Client: The target is competence protein TfoX from Desulfitobacteriaceae: MSVSEGFKLFVLDQLRDLELLSTRRMFGAVAIYYDSLIFALINDDNLYFKVGPENVEDYIKAGMSPFKPFEDKPMVMPYYEVPADVLESRKKLIQWVKKSYLASEASLTKKLEVKKRRERKRMAENNSQK

The starting nanobody, numbered sequentially along its chain, is: QVQLVETGGGLVQPGGSLRLSCTASGFTSSIVIGTWYRQAPGKQRELVAVIRVLSGYTNYTDSVRGRFTISRDNTKNMVYLQMNSLKPEDTAVYYCNVDFIRSWGQGTQVTVSS

Folding the sequences together gives this model.
Amino acid sequence: MSVSEGFKLFVLDQLRDLELLSTRRMFGAVAIYYDSLIFALINDDNLYFKVGPENVEDYIKAGMSPFKPFEDKPMVMPYYEVPADVLESRKKLIQWVKKSYLASEASLTKKLEVKKRRERKRMAENNSQK
Amino acid sequence: QVQLVETGGGLVQPGGSLRLSCTASGFTSSIVIGTWYRQAPGKQRELVAVIRVLSGYTNYTDSVRGRFTISRDNTKNMVYLQMNSLKPEDTAVYYCNVDFIRSWGQGTQVTVSS
């Protein structure tokens, strides 16, 4: 079992102050969203938070590793395991959620900027060929 | 310690407008997310609007969409709620929150009545 119902319910209870929290089961993992933006994953009864340049060092200092979704492939995702002492402290957990949410928003913003730049380039190329 | 102060409430007629302000103090870093809630007498507090501070992305509960606008001023750690086309159903105490903190300010009363 990749995610037990008991672990999922424990995590959601620790995050209960986030009123726009939602989840989606994906390939044996559970994705966690706030206001439709993903910031966390549950897999193999471990909690993983989205990381970026601003927060990844917190995880490295705690001895945590990146999420590796496939045992037989070198792929790692920009999610790190949340330390047990953080998960068990709602006050600490919310501070780490804040940084994770910011990292996820920064990643989404960058993706949308790239998409807009590609669309403008396509429109310009179409007009010049007329 | 983070402190929240809501201002800008009052008595207005249906169709009127108000602008609410939320001042957050005691922060050591920039606000990541801003929210407005409201609580009518005898009801549970409900989410009204949310803003993601970095991108400016906004979302609203259905009953206020198109009438209310959440915004913020990053330089002042302030969050705002512009309320237009007010209805009696919007009568409530309005509370702001930032960054999922568990504390609340006193709120600001909005009363929409003819």
């Amino acid at each position: 079992m990749s995610v037990s119902e008991g672990f999922k319910l424990f995590v959601l209870d620790q995050l209960r102050d986030l009123e726009l929290l939602s989840t989606r089961r994906m390939f044996g993992a559970v994705a966690i969203y706030y206001d439709s933006l993903i910031f966390a994953l549950i897999n193999d009864d471990n909690l993983y938070f989205k990381v970026g340049p601003e927060n990844v060092e917190d995880y490295i200092k705690a001895g945590m590793s990146p999420f590796k979704p496939f045992e037989d492939k070198p792929m790692v995702m920009p999610y790190y395991e949340v330390p047990a002492d953080v998960l068990e402290s709602r006050k600490k957990l919310i501070q780490w959620v804040k940084k994770s949410y910011l990292a996820s928003e920064a990643s989404l913003t960058k993706k949308l900027e790239v998409k807009k730049r590609r669309e403008r380039k396509r429109m310009a190329e179409n007009n010049s060929q007329k | 310690q983070v402190q929240l102060v809501e201002t800008g409430g009052g008595l207005v007629q249906p169709g009127g407008s108000l602008r609410l302000s939320c001042t957050a103090s005691g922060f050591t870093s920039s606000i990541v997310i801003g929210t407005w809630y409201r609580q009518a007498p005898g009801k549970q507090r409900e989410l009204v609007a949310v803003i993601r501070v970095l991108s400016g992305y906004t979302n609203y509960t259905d009953s206020v969409r198109g009438r209310f606008t959440i915004s913020r001023d990053n330089t002042k750690n302030m969050v705002y709620l512009q309320m237009n086309s007010l209805k009696p159903e919007d009568t409530a105490v309005y509370y702001c929150n930032v960054d999922f903190i568990r504390s609340w300010g006193q709120g600001t009363q909005v009363t929409v009545s003819s």

Consultant: Every structure and binding effect discussed here is predicted, not measured.

Client: In the first step, what do R52Q, S55R and R102E do to the binder's affinity?

Consultant: They lower predicted affinity sharply, so the parent sequence stays. Binder Arg52 and Arg102 form salt bridges with target Asp35 and Asp17, and binder Ser55 hydrogen-bonds to target Glu105. The variant cannot be placed reliably. Losing partners for those acidic residues is a plausible cause, but no single mutation can be blamed.

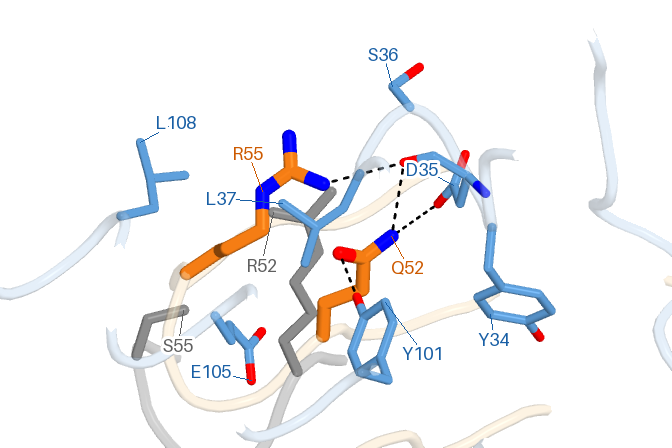
R52Q and S55R, with old side chains gray and new ones orange, near target Asp35, Tyr101 and Glu105 in blue. Only one of the repeated predictions is pictured each time, with dashes for its possible hydrogen bonds; the text goes by what most predictions agree on, which may be fewer bonds.

Client: Do V53S and R102G weaken binding?

Consultant: No, they strengthen predicted binding, and both enter the parent sequence. Binder position 53 only grazes target Glu105 either way. Binder Gly102 gives up the salt bridge to target Asp17, but also removes a positive charge near target Arg16 and Arg90. Relief of that repulsion may outweigh the loss, though the mutations are not tested separately.

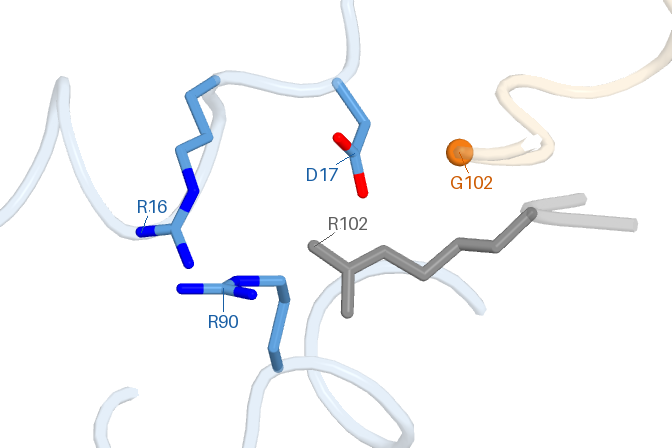
R102G beside target Arg16, Asp17 and Arg90.

Client: Does Y57R compromise recognition of the target?

Consultant: Yes, predicted recognition suffers badly. Binder Tyr57 sits at the edge of target Asp35, whereas arginine brushes target Leu37 and Leu108, which offer its charge no partner. Binder Arg52 loses its hydrogen bond to the target's Asp35 backbone, and binder Arg45 its salt bridge to target Glu19. Another arginine may unsettle the loop around Arg52.

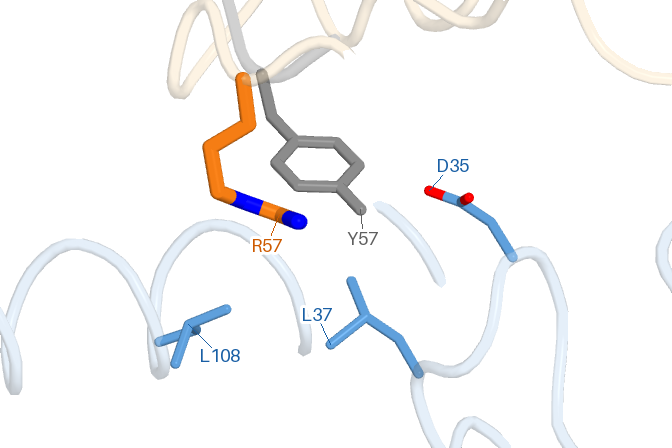
Y57R with target Asp35, Leu37 and Leu108.

Client: What do L54G and Y57S do to affinity?

Consultant: They greatly reduce it in the prediction. Binder Leu54 normally rests against Glu105 and Ala106 on a target helix, with binder Tyr57 near target Asp35. Shrinking both could remove packing and loosen CDR2, but there is no dependable model of the new complex to confirm that.

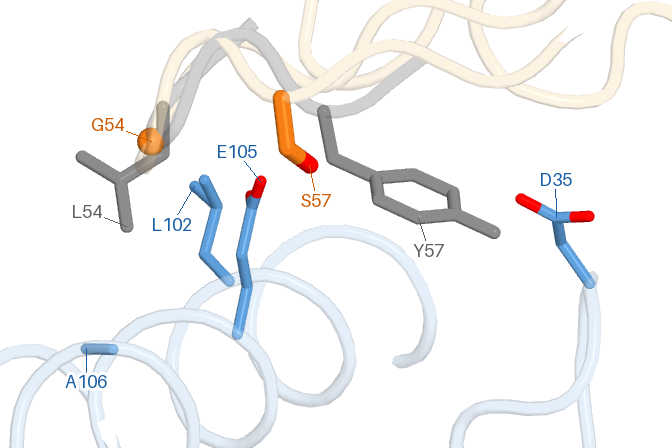
L54G and Y57S near target Asp35, Glu105 and Ala106.

Client: Does F100W weaken binding?

Consultant: No, it is predicted to strengthen it, and Trp100 joins the parent sequence. Binder Phe100 lies among target Leu18, Tyr34, Ile94, Val97 and Lys98. Tryptophan leaves Ile94 but keeps the others, reaches target Asp17 and Tyr101, and hydrogen-bonds to Tyr34. A broader ring with an NH donor seems to suit this largely hydrophobic patch. Target Glu19 also trades its salt bridge with binder Arg45 for a hydrogen bond with binder Tyr37.

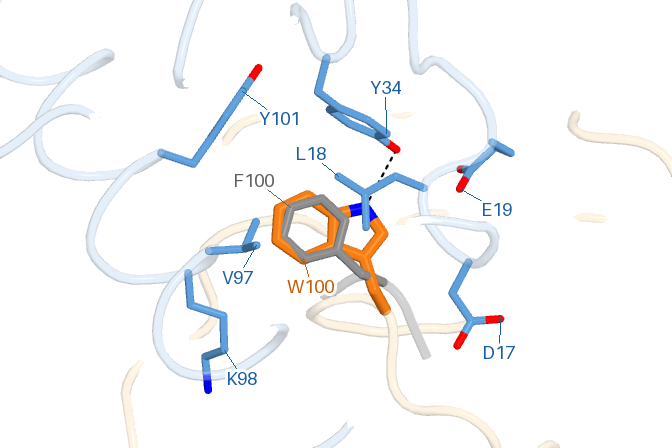
F100W among target Leu18, Tyr34, Val97 and Tyr101.

Client: Do F27V and V32L compromise recognition?

Consultant: Yes, severely, according to the prediction. Binder position 27 loses its faint contact with target Lys98, while binder Leu32 extends beyond Lys98 to target Tyr101 and Leu102. These contacts hardly explain so large a drop. The phenylalanine may support the shape of CDR1, or leucine may crowd the helix.

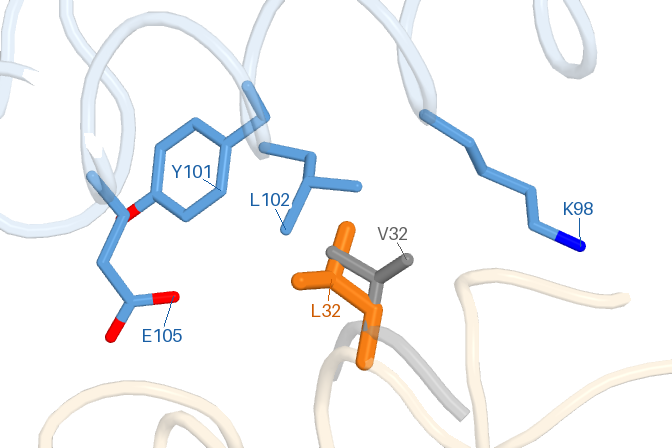
V32L beside target Lys98, Tyr101 and Leu102.

Client: How do I33G and G102L affect affinity?

Consultant: Computed affinity falls steeply. Binder Ile33 lies against target Tyr34 and Tyr101, and glycine keeps no lasting contact. Binder Ser29 and Tyr37 also lose their hydrogen bonds to target Lys98 and Glu19. Binder Leu102 does reach target Asp17 and Ile94, but that either fails to compensate or adds a cost of its own.

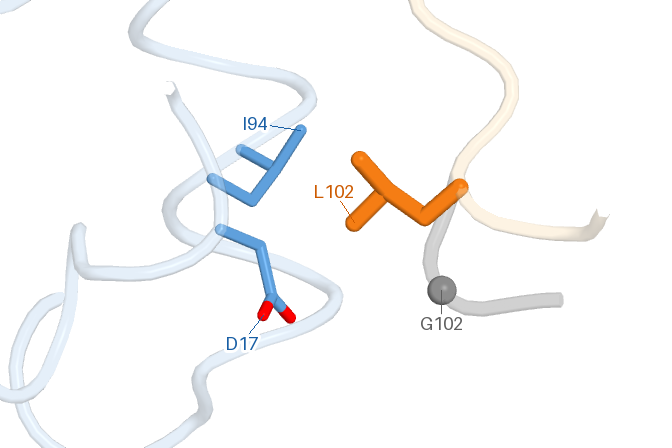
G102L with target Asp17 and Ile94.

Client: Does the step combining V32A, T35I and S55T weaken binding?

Consultant: No, modelled binding improves, and all three pass into the parent sequence. Binder Ala32 touches target Leu102 as well as Lys98, and binder Ile35, like the threonine before it, only skims target Tyr34. Binder Thr55 keeps serine's backbone and side-chain hydrogen bonds to target Glu105 while adding a methyl group.

New hydrogen bonds join the backbone at binder Ser30 and Leu54 to target Lys98 and Glu105, and binder Tyr57 to target Asp35. Binder Ile33 and Trp100 give up some packing. The loops may simply sit better, though this step cannot apportion the credit.

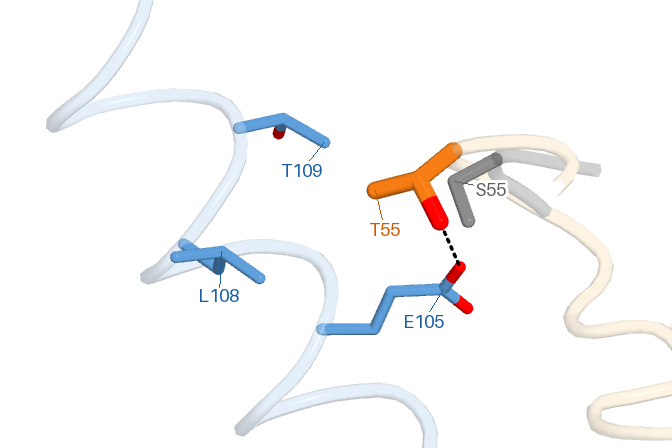
S55T near target Glu105, Leu108 and Thr109.

Client: Does S30G compromise recognition?

Consultant: No, predicted recognition is about the same, and the parent sequence keeps Ser30. This binder position hydrogen-bonds to target Lys98 through its backbone, as glycine also does, so the side chain appears dispensable.

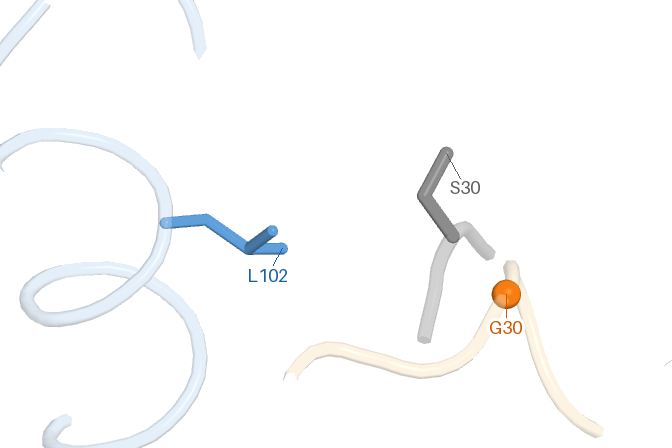
S30G with target Leu102.

Client: What does reverting with I35T do to affinity?

Consultant: It lowers predicted affinity, which shows that binder Ile35 contributes in this background. Either residue has only marginal contact with target Tyr34, so the effect is probably indirect. With threonine, binder Val50 and Leu54 part from target Leu20 and Leu102, and binder Tyr57 loses its hydrogen bond to target Asp35. Isoleucine may help brace the binding face.

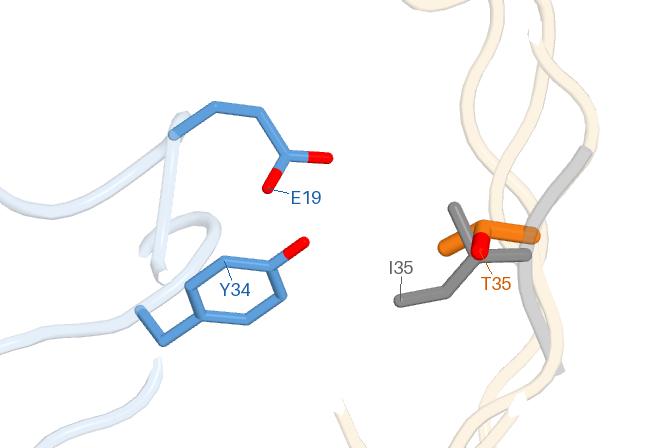
I35T near target Glu19 and Tyr34.

Client: Do L54N, T55G and W100I weaken binding?

Consultant: Yes, the predicted loss is large. Binder Asn54 keeps the backbone hydrogen bond to target Glu105 but loses leucine's packing along the helix, and binder Gly55 lets go of Glu105 altogether. Binder Ile100 still occupies the hydrophobic patch but lacks the hydrogen bond to target Tyr34. Any of these losses could contribute.

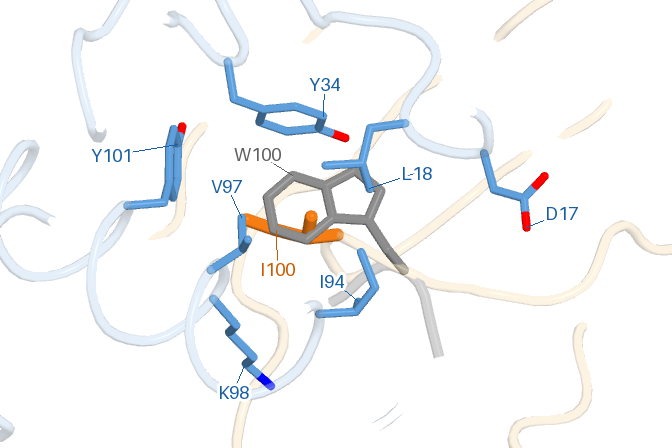
W100I among target Leu18, Tyr34, Val97 and Tyr101.

Client: Does W100F alone compromise recognition?

Consultant: Yes, recognition is expected to be far poorer. Binder Phe100 still touches target Leu18, Tyr34, Val97 and Tyr101, and adds Lys98, but has no donor for Tyr34. The hydrogen bonds from binder Tyr37 and Tyr57 to target Glu19 and Asp35 disappear too, and returning salt bridges from binder Arg45 and Arg52 do not make up for it. This suggests tryptophan supplies both a polar anchor and a favorable seating.

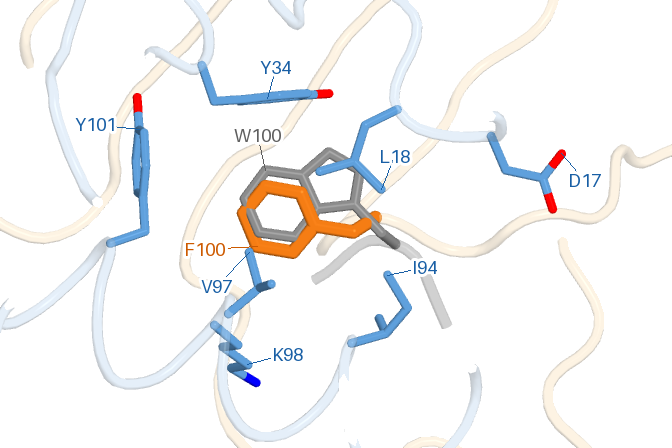
W100F with target Leu18, Tyr34, Lys98 and Tyr101.

Client: What do L54Y and Y57F do to affinity?

Consultant: They reduce computed affinity. Binder Tyr54 keeps its hold on target Glu105 and Ala106, but exchanges target Leu102 for Thr109. Binder Phe57, lacking tyrosine's hydroxyl, loses the hydrogen bond and most of its contact with target Asp35. That is a tempting explanation, but the bulkier residue at 54 could share the blame.

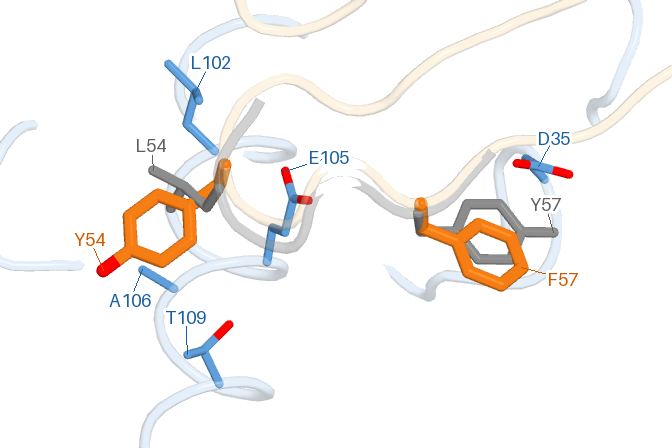
L54Y and Y57F near target Asp35, Leu102, Glu105 and Thr109.

Client: Does T55Q weaken binding?

Consultant: Yes, predicted binding is much weaker. Binder Thr55 holds target Glu105 through both backbone and hydroxyl, whereas glutamine merely brushes target Glu105 and Thr109. Binder Leu54 also loses target Leu102, and binder Tyr57 its hydrogen bond to target Asp35. Glutamine can donate hydrogen bonds, but it is probably too long for this close approach.

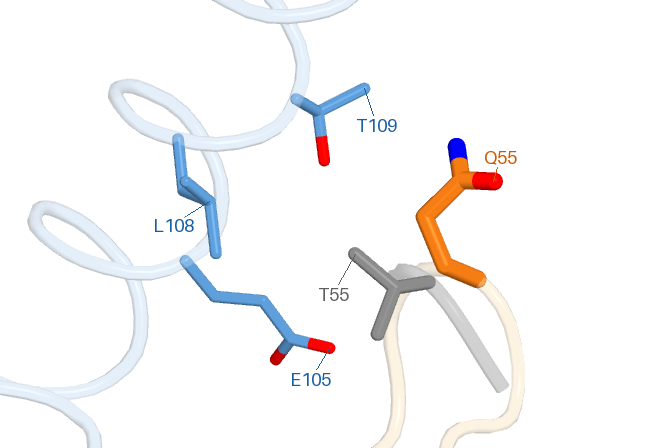
T55Q beside target Glu105, Leu108 and Thr109.

Client: Do S29D, I33W and W100I compromise recognition?

Consultant: Yes, predicted recognition deteriorates greatly. In the parent sequence, binder Ser29 hydrogen-bonds to target Lys98, while binder Ile33 and Trp100 both meet target Tyr34. The variant has no trustworthy bound arrangement, so its contacts are unknown. Redistributing bulk around Tyr34 may spoil the fit, whatever attraction aspartate might offer Lys98.

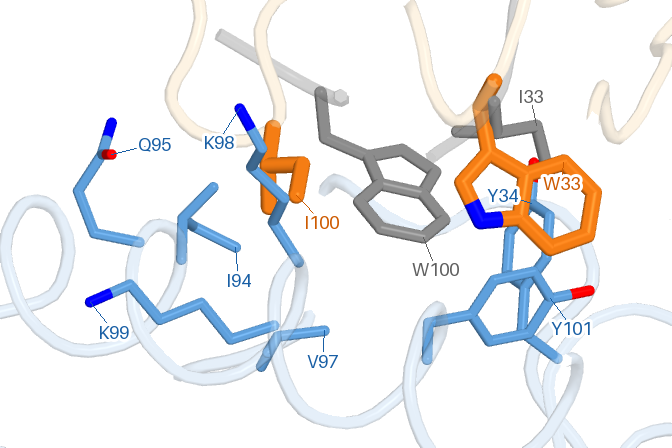
W100I and I33W, laid onto the parent's pose, near target Tyr34, Lys98 and Tyr101.

Client: What do I35T and W100F together do to affinity?

Consultant: They lower predicted affinity by a wide margin, consistent with each mutation's cost alone. Binder Thr35 only skirts target Leu20 and Tyr34. Binder Phe100 spreads to target Ile94 and Lys98 but loses the hydrogen bond to Tyr34, and binder Tyr37 loses its bond to target Glu19. Touching more residues apparently cannot replace those specific interactions.

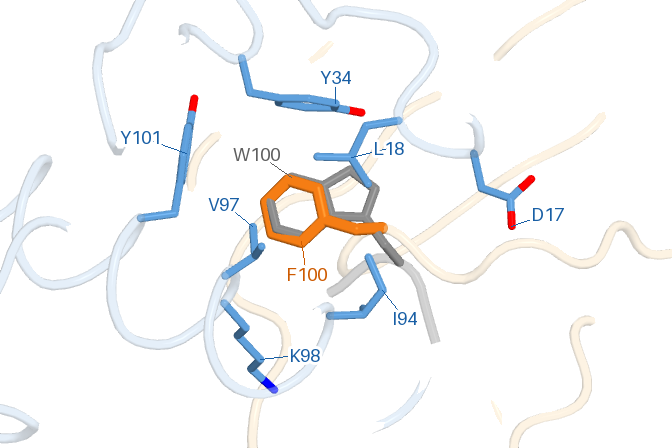
W100F among target Tyr34, Ile94, Val97 and Lys98.

Client: Which design comes out best overall?

Consultant: The one carrying V32A, T35I, V53S, S55T, F100W and R102G. It is predicted to bind far better than the start, with a confidently modelled interface: QVQLVETGGGLVQPGGSLRLSCTASGFTSSIAIGIWYRQAPGKQRELVAVIRSLTGYTNYTDSVRGRFTISRDNTKNMVYLQMNSLKPEDTAVYYCNVDWIGSWGQGTQVTVSS

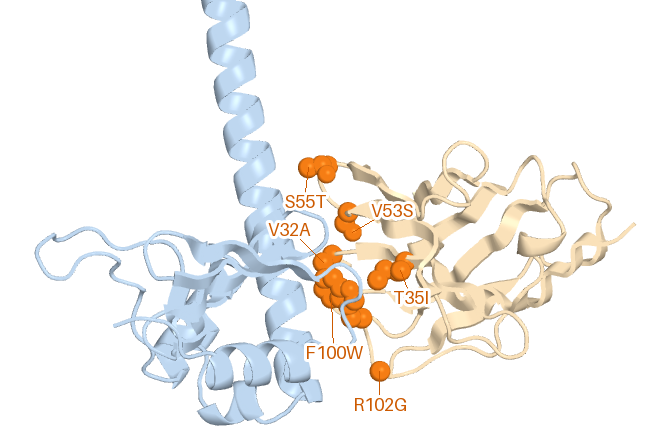
The final complex, with the target pale blue, the binder pale orange and side chains that differ from the start as orange spheres.

Client: So what does this target want from a binder?

Consultant: The predictions favor tryptophan at binder position 100, covering target Leu18, Val97 and Tyr101 while hydrogen-bonding to Tyr34. In the binder's CDR2, they favor a short hydroxyl side chain at 55 for target Glu105 and tyrosine at 57 for target Asp35. Binder Arg52 and Leu54 complete that surface, though they change only alongside other mutations. Isoleucine is preferred to threonine at binder position 35, apparently as indirect support.

The best design also surrounds target Lys98 with binder Ser29, Asp99 and the backbone at 30, sets binder Ile33 against target Tyr34, and meets target Glu19 and Leu20 with binder Tyr37, Leu47 and Val50. Small residues at binder positions 32 and 102 accompany gains, without individual proof.

The predictions argue against arginine at 57, glutamine at 55 and phenylalanine in place of Trp100, and against combinations that strip the binder's Ile33 or Leu54 down to glycine.